Researcher: The target is a DUF2691 domain-containing protein from Bacillaceae: MNKIGIYLEVPEDNYNLNIESILELFLKIENYNWRITENDVLAKINDDWETYRFLSGEKFGNGSNLKKELQEIDYYPIFLNLEAYQPEITILEIKNTPIYNISEFLNSKCSLKVVIIDCYEIAIFVKNIKDFPSIQQEILSQGYENFRFIDKSANWRFS

The starting minibinder is: SGIKKITKEQQEKLLRELRAIKAKLYGKGSPEVQEAFDKAEKYIEKGELSKEEREDLVSNMRQIIMYFVSQGESSENIEVLIGILFKVRKYFF

Computed backbone of the complex, before any changes:
């Protein structure tokens, strides 16, 4: 399987990015532990925009807490990079896992990495995608644009 | 990836929006934010940008947004700035 991820863009007339609904196409968020490697977000709280960081700015946290924030916070990510790990993978092991490119992702124990830039560009890298046509259909039905698959040969950098 | 040129229609829309919000916010900005406004305007006026120039334009818009969020600027004005950044991403990338 040469396809390892998807790329998509948020439509101009809709700032309503729903990270939870996209991620839940691939996994149950609460069943994983997460590393956050970029965490610069704007959030609208009580009708005011504030700087915000998921998981109170911690680099590691459980999926139940992350899922709750994704459901409750009105967010606009400037830079947000999330990595999902099976619960048996220790924080020490995760800390020793650099993921700066596709090769490093593929060689890691990271199950999924999502990269979001300016609430506009979204790339999702995932292992063991089994139903690409269904995922594509659902993403397009939600109004996202410029959908394309990412393959192993892509020159992609996670920053 | 390489050089990108936006349409005249896209350019005029971005300039109109940027100039309107600049008129409201420029004097409230730090010297660095004022410079970011000036550079963003010049990039959009140029309309044909290298990859480095497009990345710098985006960086300037982020700097403006983050500054005014930190200053408690009105939600209406922040949303205008966010909308400009979004269009910059869409048109130039």
């Amino acid at each position: 399987m040469n396809k390892i991820g998807i790329y998509l863009e948020v439509p101009e007339d809709n700032y309503n990015l729903n990270i939870e609904s996209i991620l839940e196409l691939f996994l149950k968020i609460e069943n994983y532990n997460w590393r956050i490697t970029e965490n610069d977000v704007l959030a609208k709280i009580n009708d005011d925009w504030e700087t915000y960081r998921f998981l109170s700015g911690e680099k590691f946290g459980n999926g139940s807490n992350l899922k709750k924030e994704l459901q409750e916070i009105d967010y606009y990510p400037i830079f947000l990079n999330l990595e999902a790990y099976q619960p048996e993978i220790t924080i020490l092991e995760i800390k020793n896992t650099p993921i700066y490119n596709i090769s490093e992702f593929l060689n890691s124990k990271c199950s999924l990495k999502v990269v979001i830039i300016d609430c506009y560009e979204i790339a999702i890298f995932v292992k063991n995608i089994k139903d690409f046509p269904s995922i594509q259909q659902e993403i397009l039905s939600q109004g996202y644009e410029n959908f394309r698959f990412i393959d192993k040969s892509a020159n992609w950098r996670f920053s | 990836s390489g050089i990108k040129k936006i349409t005249k229609e896209q350019q005029e829309k971005l300039l109109r929006e940027l100039r309107a919000i600049k008129a409201k916010l420029y004097g409230k900005g730090s010297p660095e934010v004022q410079e970011a406004f000036d550079k963003a305007e010049k990039y959009i006026e140029k309309g044909e940008l290298s990859k480095e120039e497009r990345e710098d334009l985006v960086s300037n818009m982020r700097q403006i947004i983050m500054y005014f969020v930190s200053q408690g600027e009105s939600s209406e004005n922040i949303e205008v700035l966010i909308g400009i950044l979004f269009k910059v991403r869409k048109y130039f990338f």

What does the site look like?

Modeller: It spans several target strands and loops, where Leu42, Trp49, Tyr76 and Tyr120 lie among acidic residues such as Asp40, Asp118 and Glu121. The binder meets it with helices 3 and 4. All structures and binding effects here are computed rather than measured.

Researcher: What does binder Arg62 to Met do?

Modeller: Arg62, on helix 3, rests against target Ile78 and Phe79 and forms a salt bridge with target Asp118. The mutation brings a large predicted loss. Met keeps only the Ile78 contact, suggesting that arginine's charge, reach or both matter here.

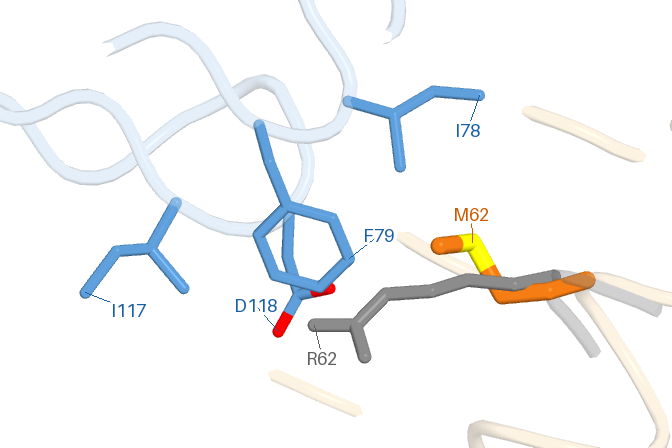
Binder Arg62 to Met, with the old side chain gray, the new one orange, and target Ile78, Phe79, Ile117 and Asp118 blue. Each close-up shows one of several predicted models, with close polar atoms joined by dashes; the text follows the consensus of the predictions, so the two can differ.

Researcher: And binder Val69 to Arg?

Modeller: Val69, also on helix 3, touches target Leu42, Trp49 and Glu50. Predicted binding is far weaker. The model cannot place this design reliably, so contacts offer no explanation, though a long, charged side chain may fit this partly nonpolar patch poorly.

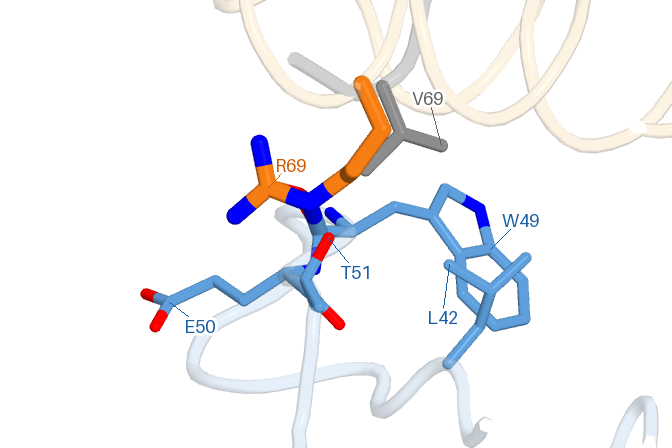
Binder Val69 to Arg, with target Leu42, Trp49, Glu50 and Thr51.

Researcher: What about Leu85 to His, on the binder's helix 4?

Modeller: Leu85 lies against target Asp118. This is a predicted gain, and the design becomes the baseline. His touches and hydrogen bonds to target Tyr76 and Asp118, probably satisfying polar groups that leucine cannot.

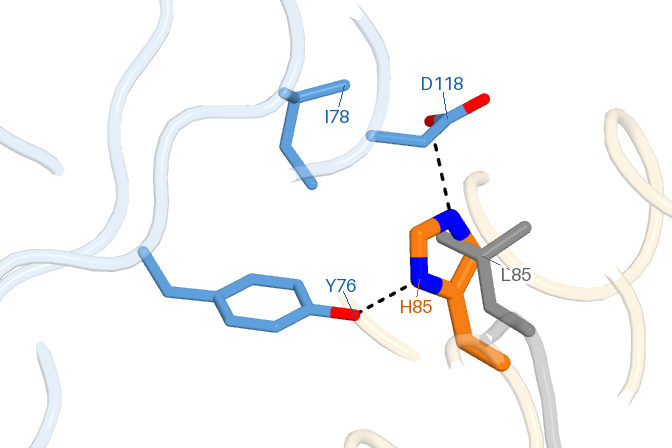
Binder Leu85 to His, with target Tyr76, Ile78 and Asp118.

Researcher: How do binder Val69 to Asp and Lys87 to Ala fare together?

Modeller: In this baseline Val69 contacts target Trp49 and Glu50, while Lys87, on helix 4, grazes target Glu12. The pair is predicted to weaken binding. Asp touches target Leu42 and Glu50 and hydrogen bonds to Thr51, and Ala has no lasting contact. Binder positions 69 and 79 both lose target Trp49, which may be the cost, but neither mutation is isolated.

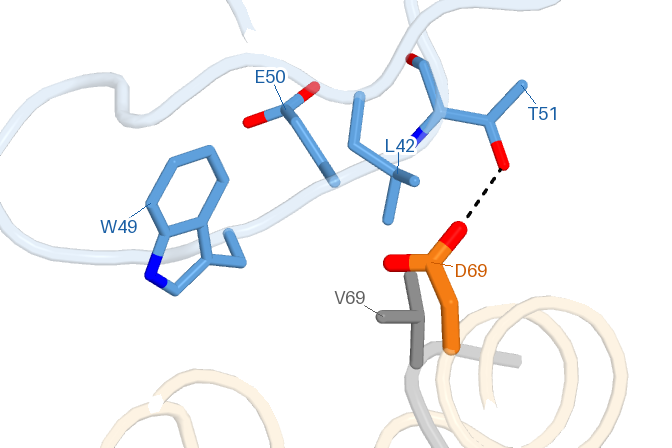
Binder Val69 to Asp, with target Leu42, Trp49, Glu50 and Thr51.

Researcher: And binder Tyr91 to Arg?

Modeller: Tyr91, near the end of helix 4, hydrogen bonds to target Glu12. Predicted binding is about the same, so Tyr stays. Arg forms a salt bridge with that glutamate, apparently an even trade.

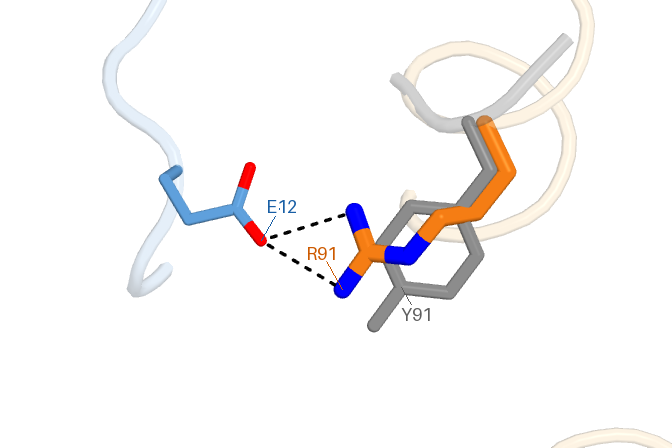
Binder Tyr91 to Arg, with target Glu12.

Researcher: What about binder Ile82 to Tyr with Arg89 to Lys?

Modeller: Both sit on helix 4. Ile82 nestles among target Tyr15, Leu42, Trp49 and Tyr76, while Arg89 touches target Tyr120 and forms salt bridges with Asp118 and Glu121. The result is a predicted loss. Lys keeps both bridges, Tyr trades target Leu42 for Cys119, and binder His85 loses target Tyr76. The bulkier ring may disturb its neighbours, though this design alone cannot show that.

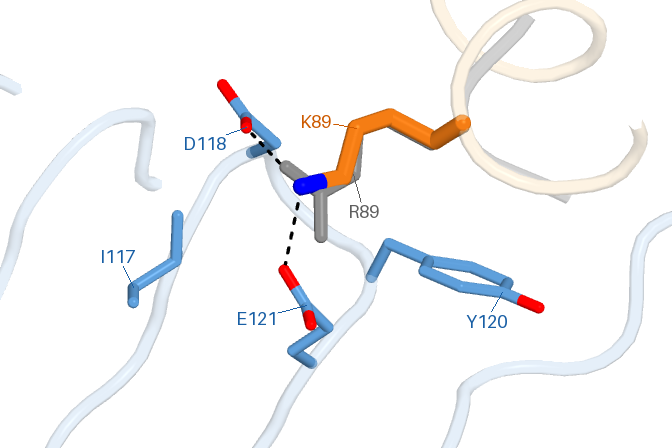
Binder Arg89 to Lys, with target Ile117, Asp118, Tyr120 and Glu121.

Researcher: What does binder Ser75 to Phe do?

Modeller: Ser75, early in helix 4, hydrogen bonds to the backbone of target Asp47. There is little predicted change, and the baseline stands. Phe lies against target Lys44, Asp47, Asp48 and Trp49, but binder Glu79 loses its salt bridge to Lys44, so the effects may cancel.

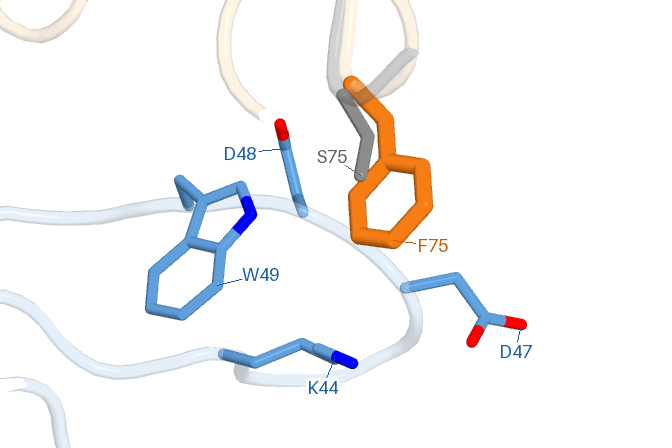
Binder Ser75 to Phe, with target Lys44, Asp47, Asp48 and Trp49.

Researcher: And binder Arg62 to Met, with His85 now present?

Modeller: Arg62 still engages target Ile78, Phe79 and Asp118. Predicted binding is again far weaker. Met retains only Ile78, and binder His85 also loses its hydrogen bond to Asp118. The histidine seems no substitute for arginine at that aspartate.

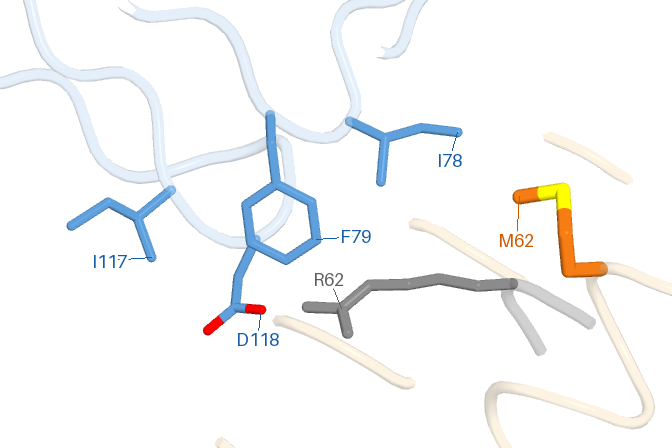
Binder Arg62 to Met, with target Ile78, Phe79, Ile117 and Asp118.

Researcher: How about binder Glu79 to Asp?

Modeller: Glu79, on helix 4, pairs with target Lys44 and both touches and hydrogen bonds to target Trp49. Predicted binding holds level, and Glu stays. The shorter Asp gives up the packing but keeps both polar interactions, which may be the ones that count.

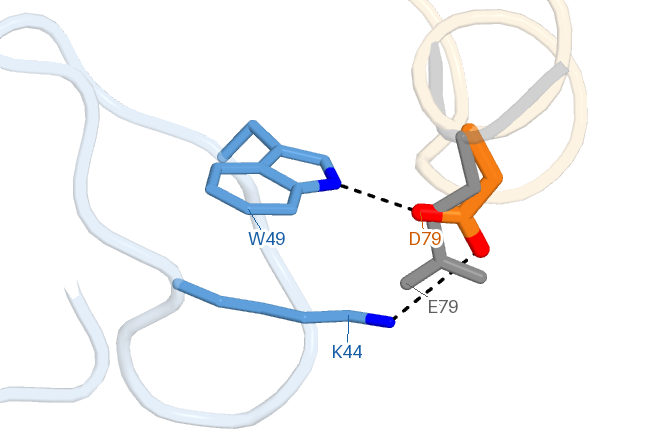
Binder Glu79 to Asp, with target Lys44 and Trp49.

Researcher: And binder Ile82 to Met with Arg89 to Val?

Modeller: Ile82 contacts target Tyr15, Leu42, Trp49 and Tyr76, and Arg89 contacts target Asp118, Tyr120 and Glu121. Predicted binding is essentially unchanged, so neither is kept. Met loses Tyr15 but adds a backbone hydrogen bond to Tyr76. Val still touches Asp118 and Tyr120, without any salt bridges. Either those bridges are dispensable or Met compensates.

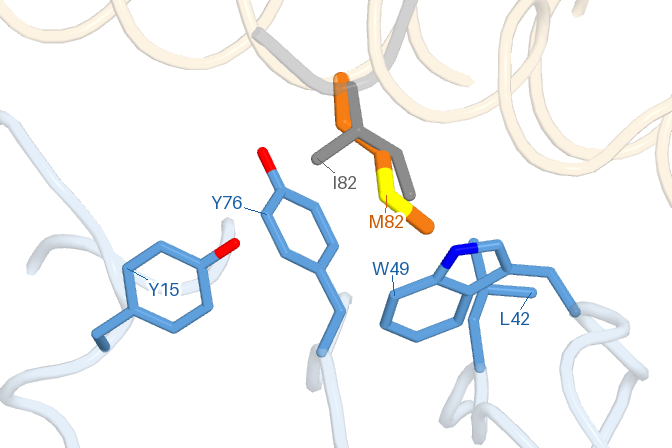
Binder Ile82 to Met, with target Tyr15, Leu42, Trp49 and Tyr76.

Researcher: What about binder Arg62 to Leu with Ser75 to Glu?

Modeller: Arg62 meets target Ile78, Phe79 and Asp118, and Ser75 bonds to the backbone of target Asp47. Together they give a predicted loss. Leu, like Met, keeps only Ile78. Glu forms a salt bridge with target Lys44 but sits near the negative Asp47. Losing arginine is the likely cost, given the Met designs, while Glu's share is unclear.

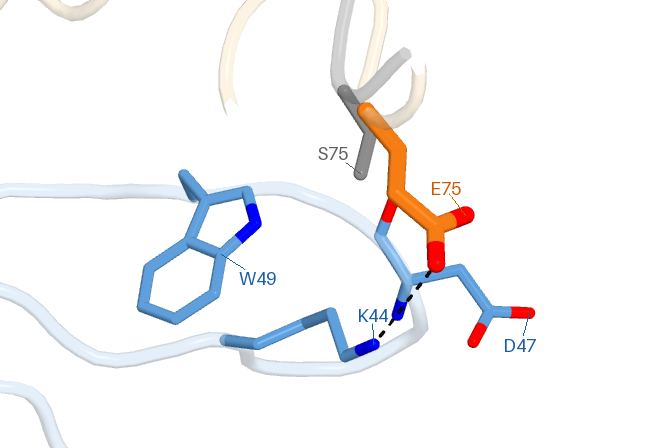
Binder Ser75 to Glu, with target Lys44, Asp47 and Trp49.

Researcher: And binder Ile78 to Trp with His85 to Asp?

Modeller: The binder's Ile78, on helix 4, leans on target Trp49, and His85 bonds to target Tyr76 and Asp118. This design is predicted to weaken binding greatly. Trp still touches Trp49, but Asp bonds only to Tyr76, and binder Arg62 leaves its usual partners for target Asp40. Repulsion between the new Asp and target Asp118 is plausible, though Trp may contribute.

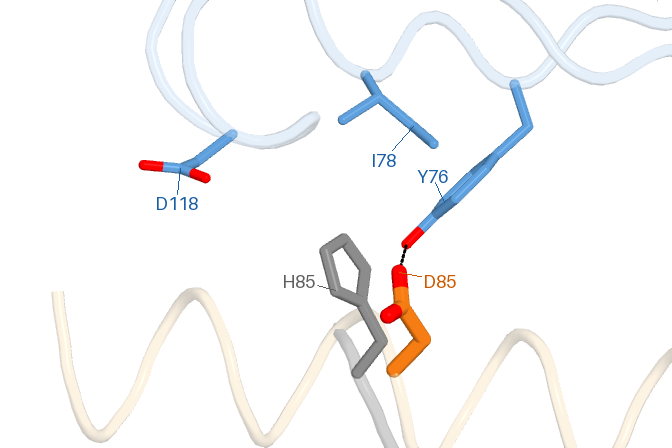
Binder His85 to Asp, with target Tyr76, Ile78 and Asp118.

Researcher: What does binder Arg89 to Lys do alone?

Modeller: Arg89 lies against target Tyr120 and pairs with Asp118 and Glu121. Predicted binding is stronger, and Lys89 joins His85 in the baseline. Lys makes the same contacts, so they do not explain the gain. The result does point to Tyr at binder position 82 as the problem in the earlier pairing.

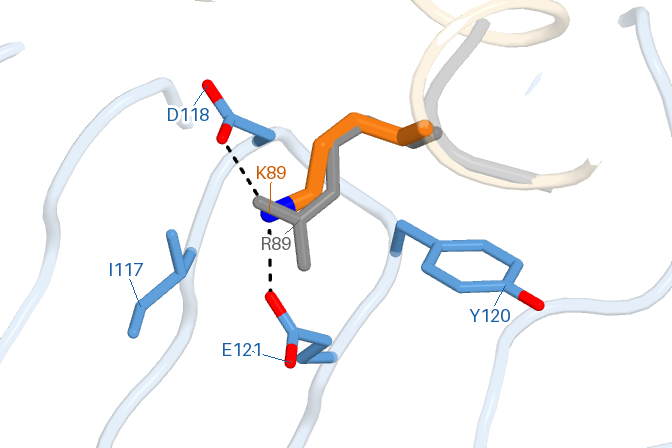
Binder Arg89 to Lys, with target Ile117, Asp118, Tyr120 and Glu121.

Researcher: And binder Lys90 to Arg, next along the helix?

Modeller: In this baseline Lys90 touches target Tyr120. The prediction hardly moves, so Lys remains. Arg also reaches target Glu12 and forms a salt bridge with Glu145, perhaps adding little because water competes for those charges.

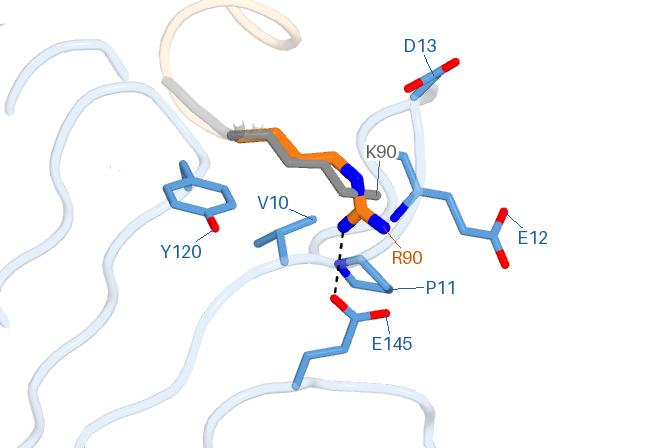
Binder Lys90 to Arg, with target residues including Glu12, Tyr120 and Glu145.

Researcher: What about binder Ile65 to Leu with Met66 to Arg?

Modeller: Both sit on helix 3 and only brush target Leu42. The pair is predicted to strengthen binding and enters the baseline. Leu settles against Leu42, which binder Ile82 no longer touches, and Arg forms a salt bridge with target Asp40. Closer packing, the charge match or both could be responsible.

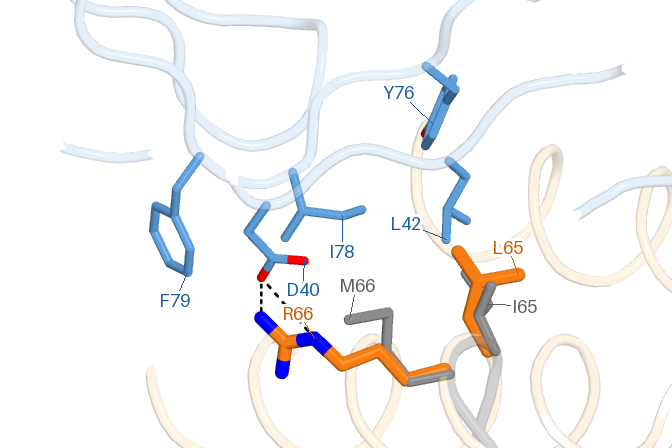
Binder Ile65 to Leu and Met66 to Arg, with target Asp40, Leu42, Tyr76, Ile78 and Phe79.

Researcher: Which design is best overall?

Modeller: The one carrying Leu65, Arg66, His85 and Lys89. Its predicted binding is far stronger than the start's, and its interface is modelled with confidence. Its sequence is: SGIKKITKEQQEKLLRELRAIKAKLYGKGSPEVQEAFDKAEKYIEKGELSKEEREDLVSNMRQILRYFVSQGESSENIEVLIGIHFKVKKYFF

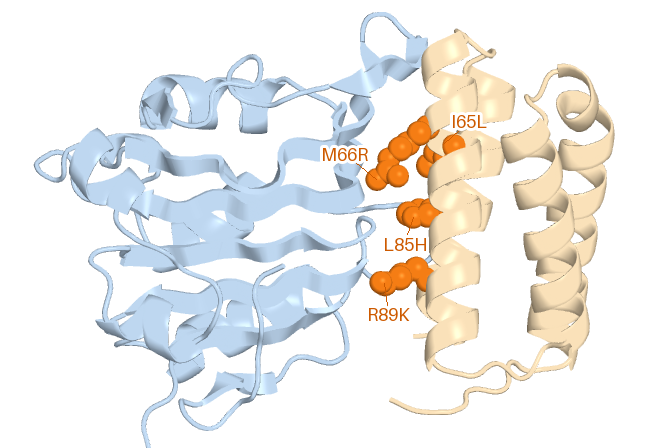
The final complex, with the target pale blue, the binder pale orange and side chains that differ from the start as orange spheres.

Researcher: So what does this target want from a binder?

Modeller: The predictions favor positive or hydrogen-bonding side chains facing its acids. Binder Arg62 serves target Asp118, His85 links target Tyr76 and Asp118, and Lys89 pairs with target Asp118 and Glu121. Binder Arg66, facing target Asp40, is favored together with Leu65. Around target Leu42 and Trp49, they favor modest nonpolar side chains, as at binder positions 65, 69, 78 and 82, with either acid at 79 for target Lys44. Binder Phe86 covers target Val10, Pro11, Tyr15 and Tyr120, though no mutation tests it.

On the binder, the predictions argue against removing Arg62 or putting a charge at 69 and, less certainly, against an acid at 85 or a bulky ring at 82. The alternative contacts at 75, 90 and 91 bring no predicted gain.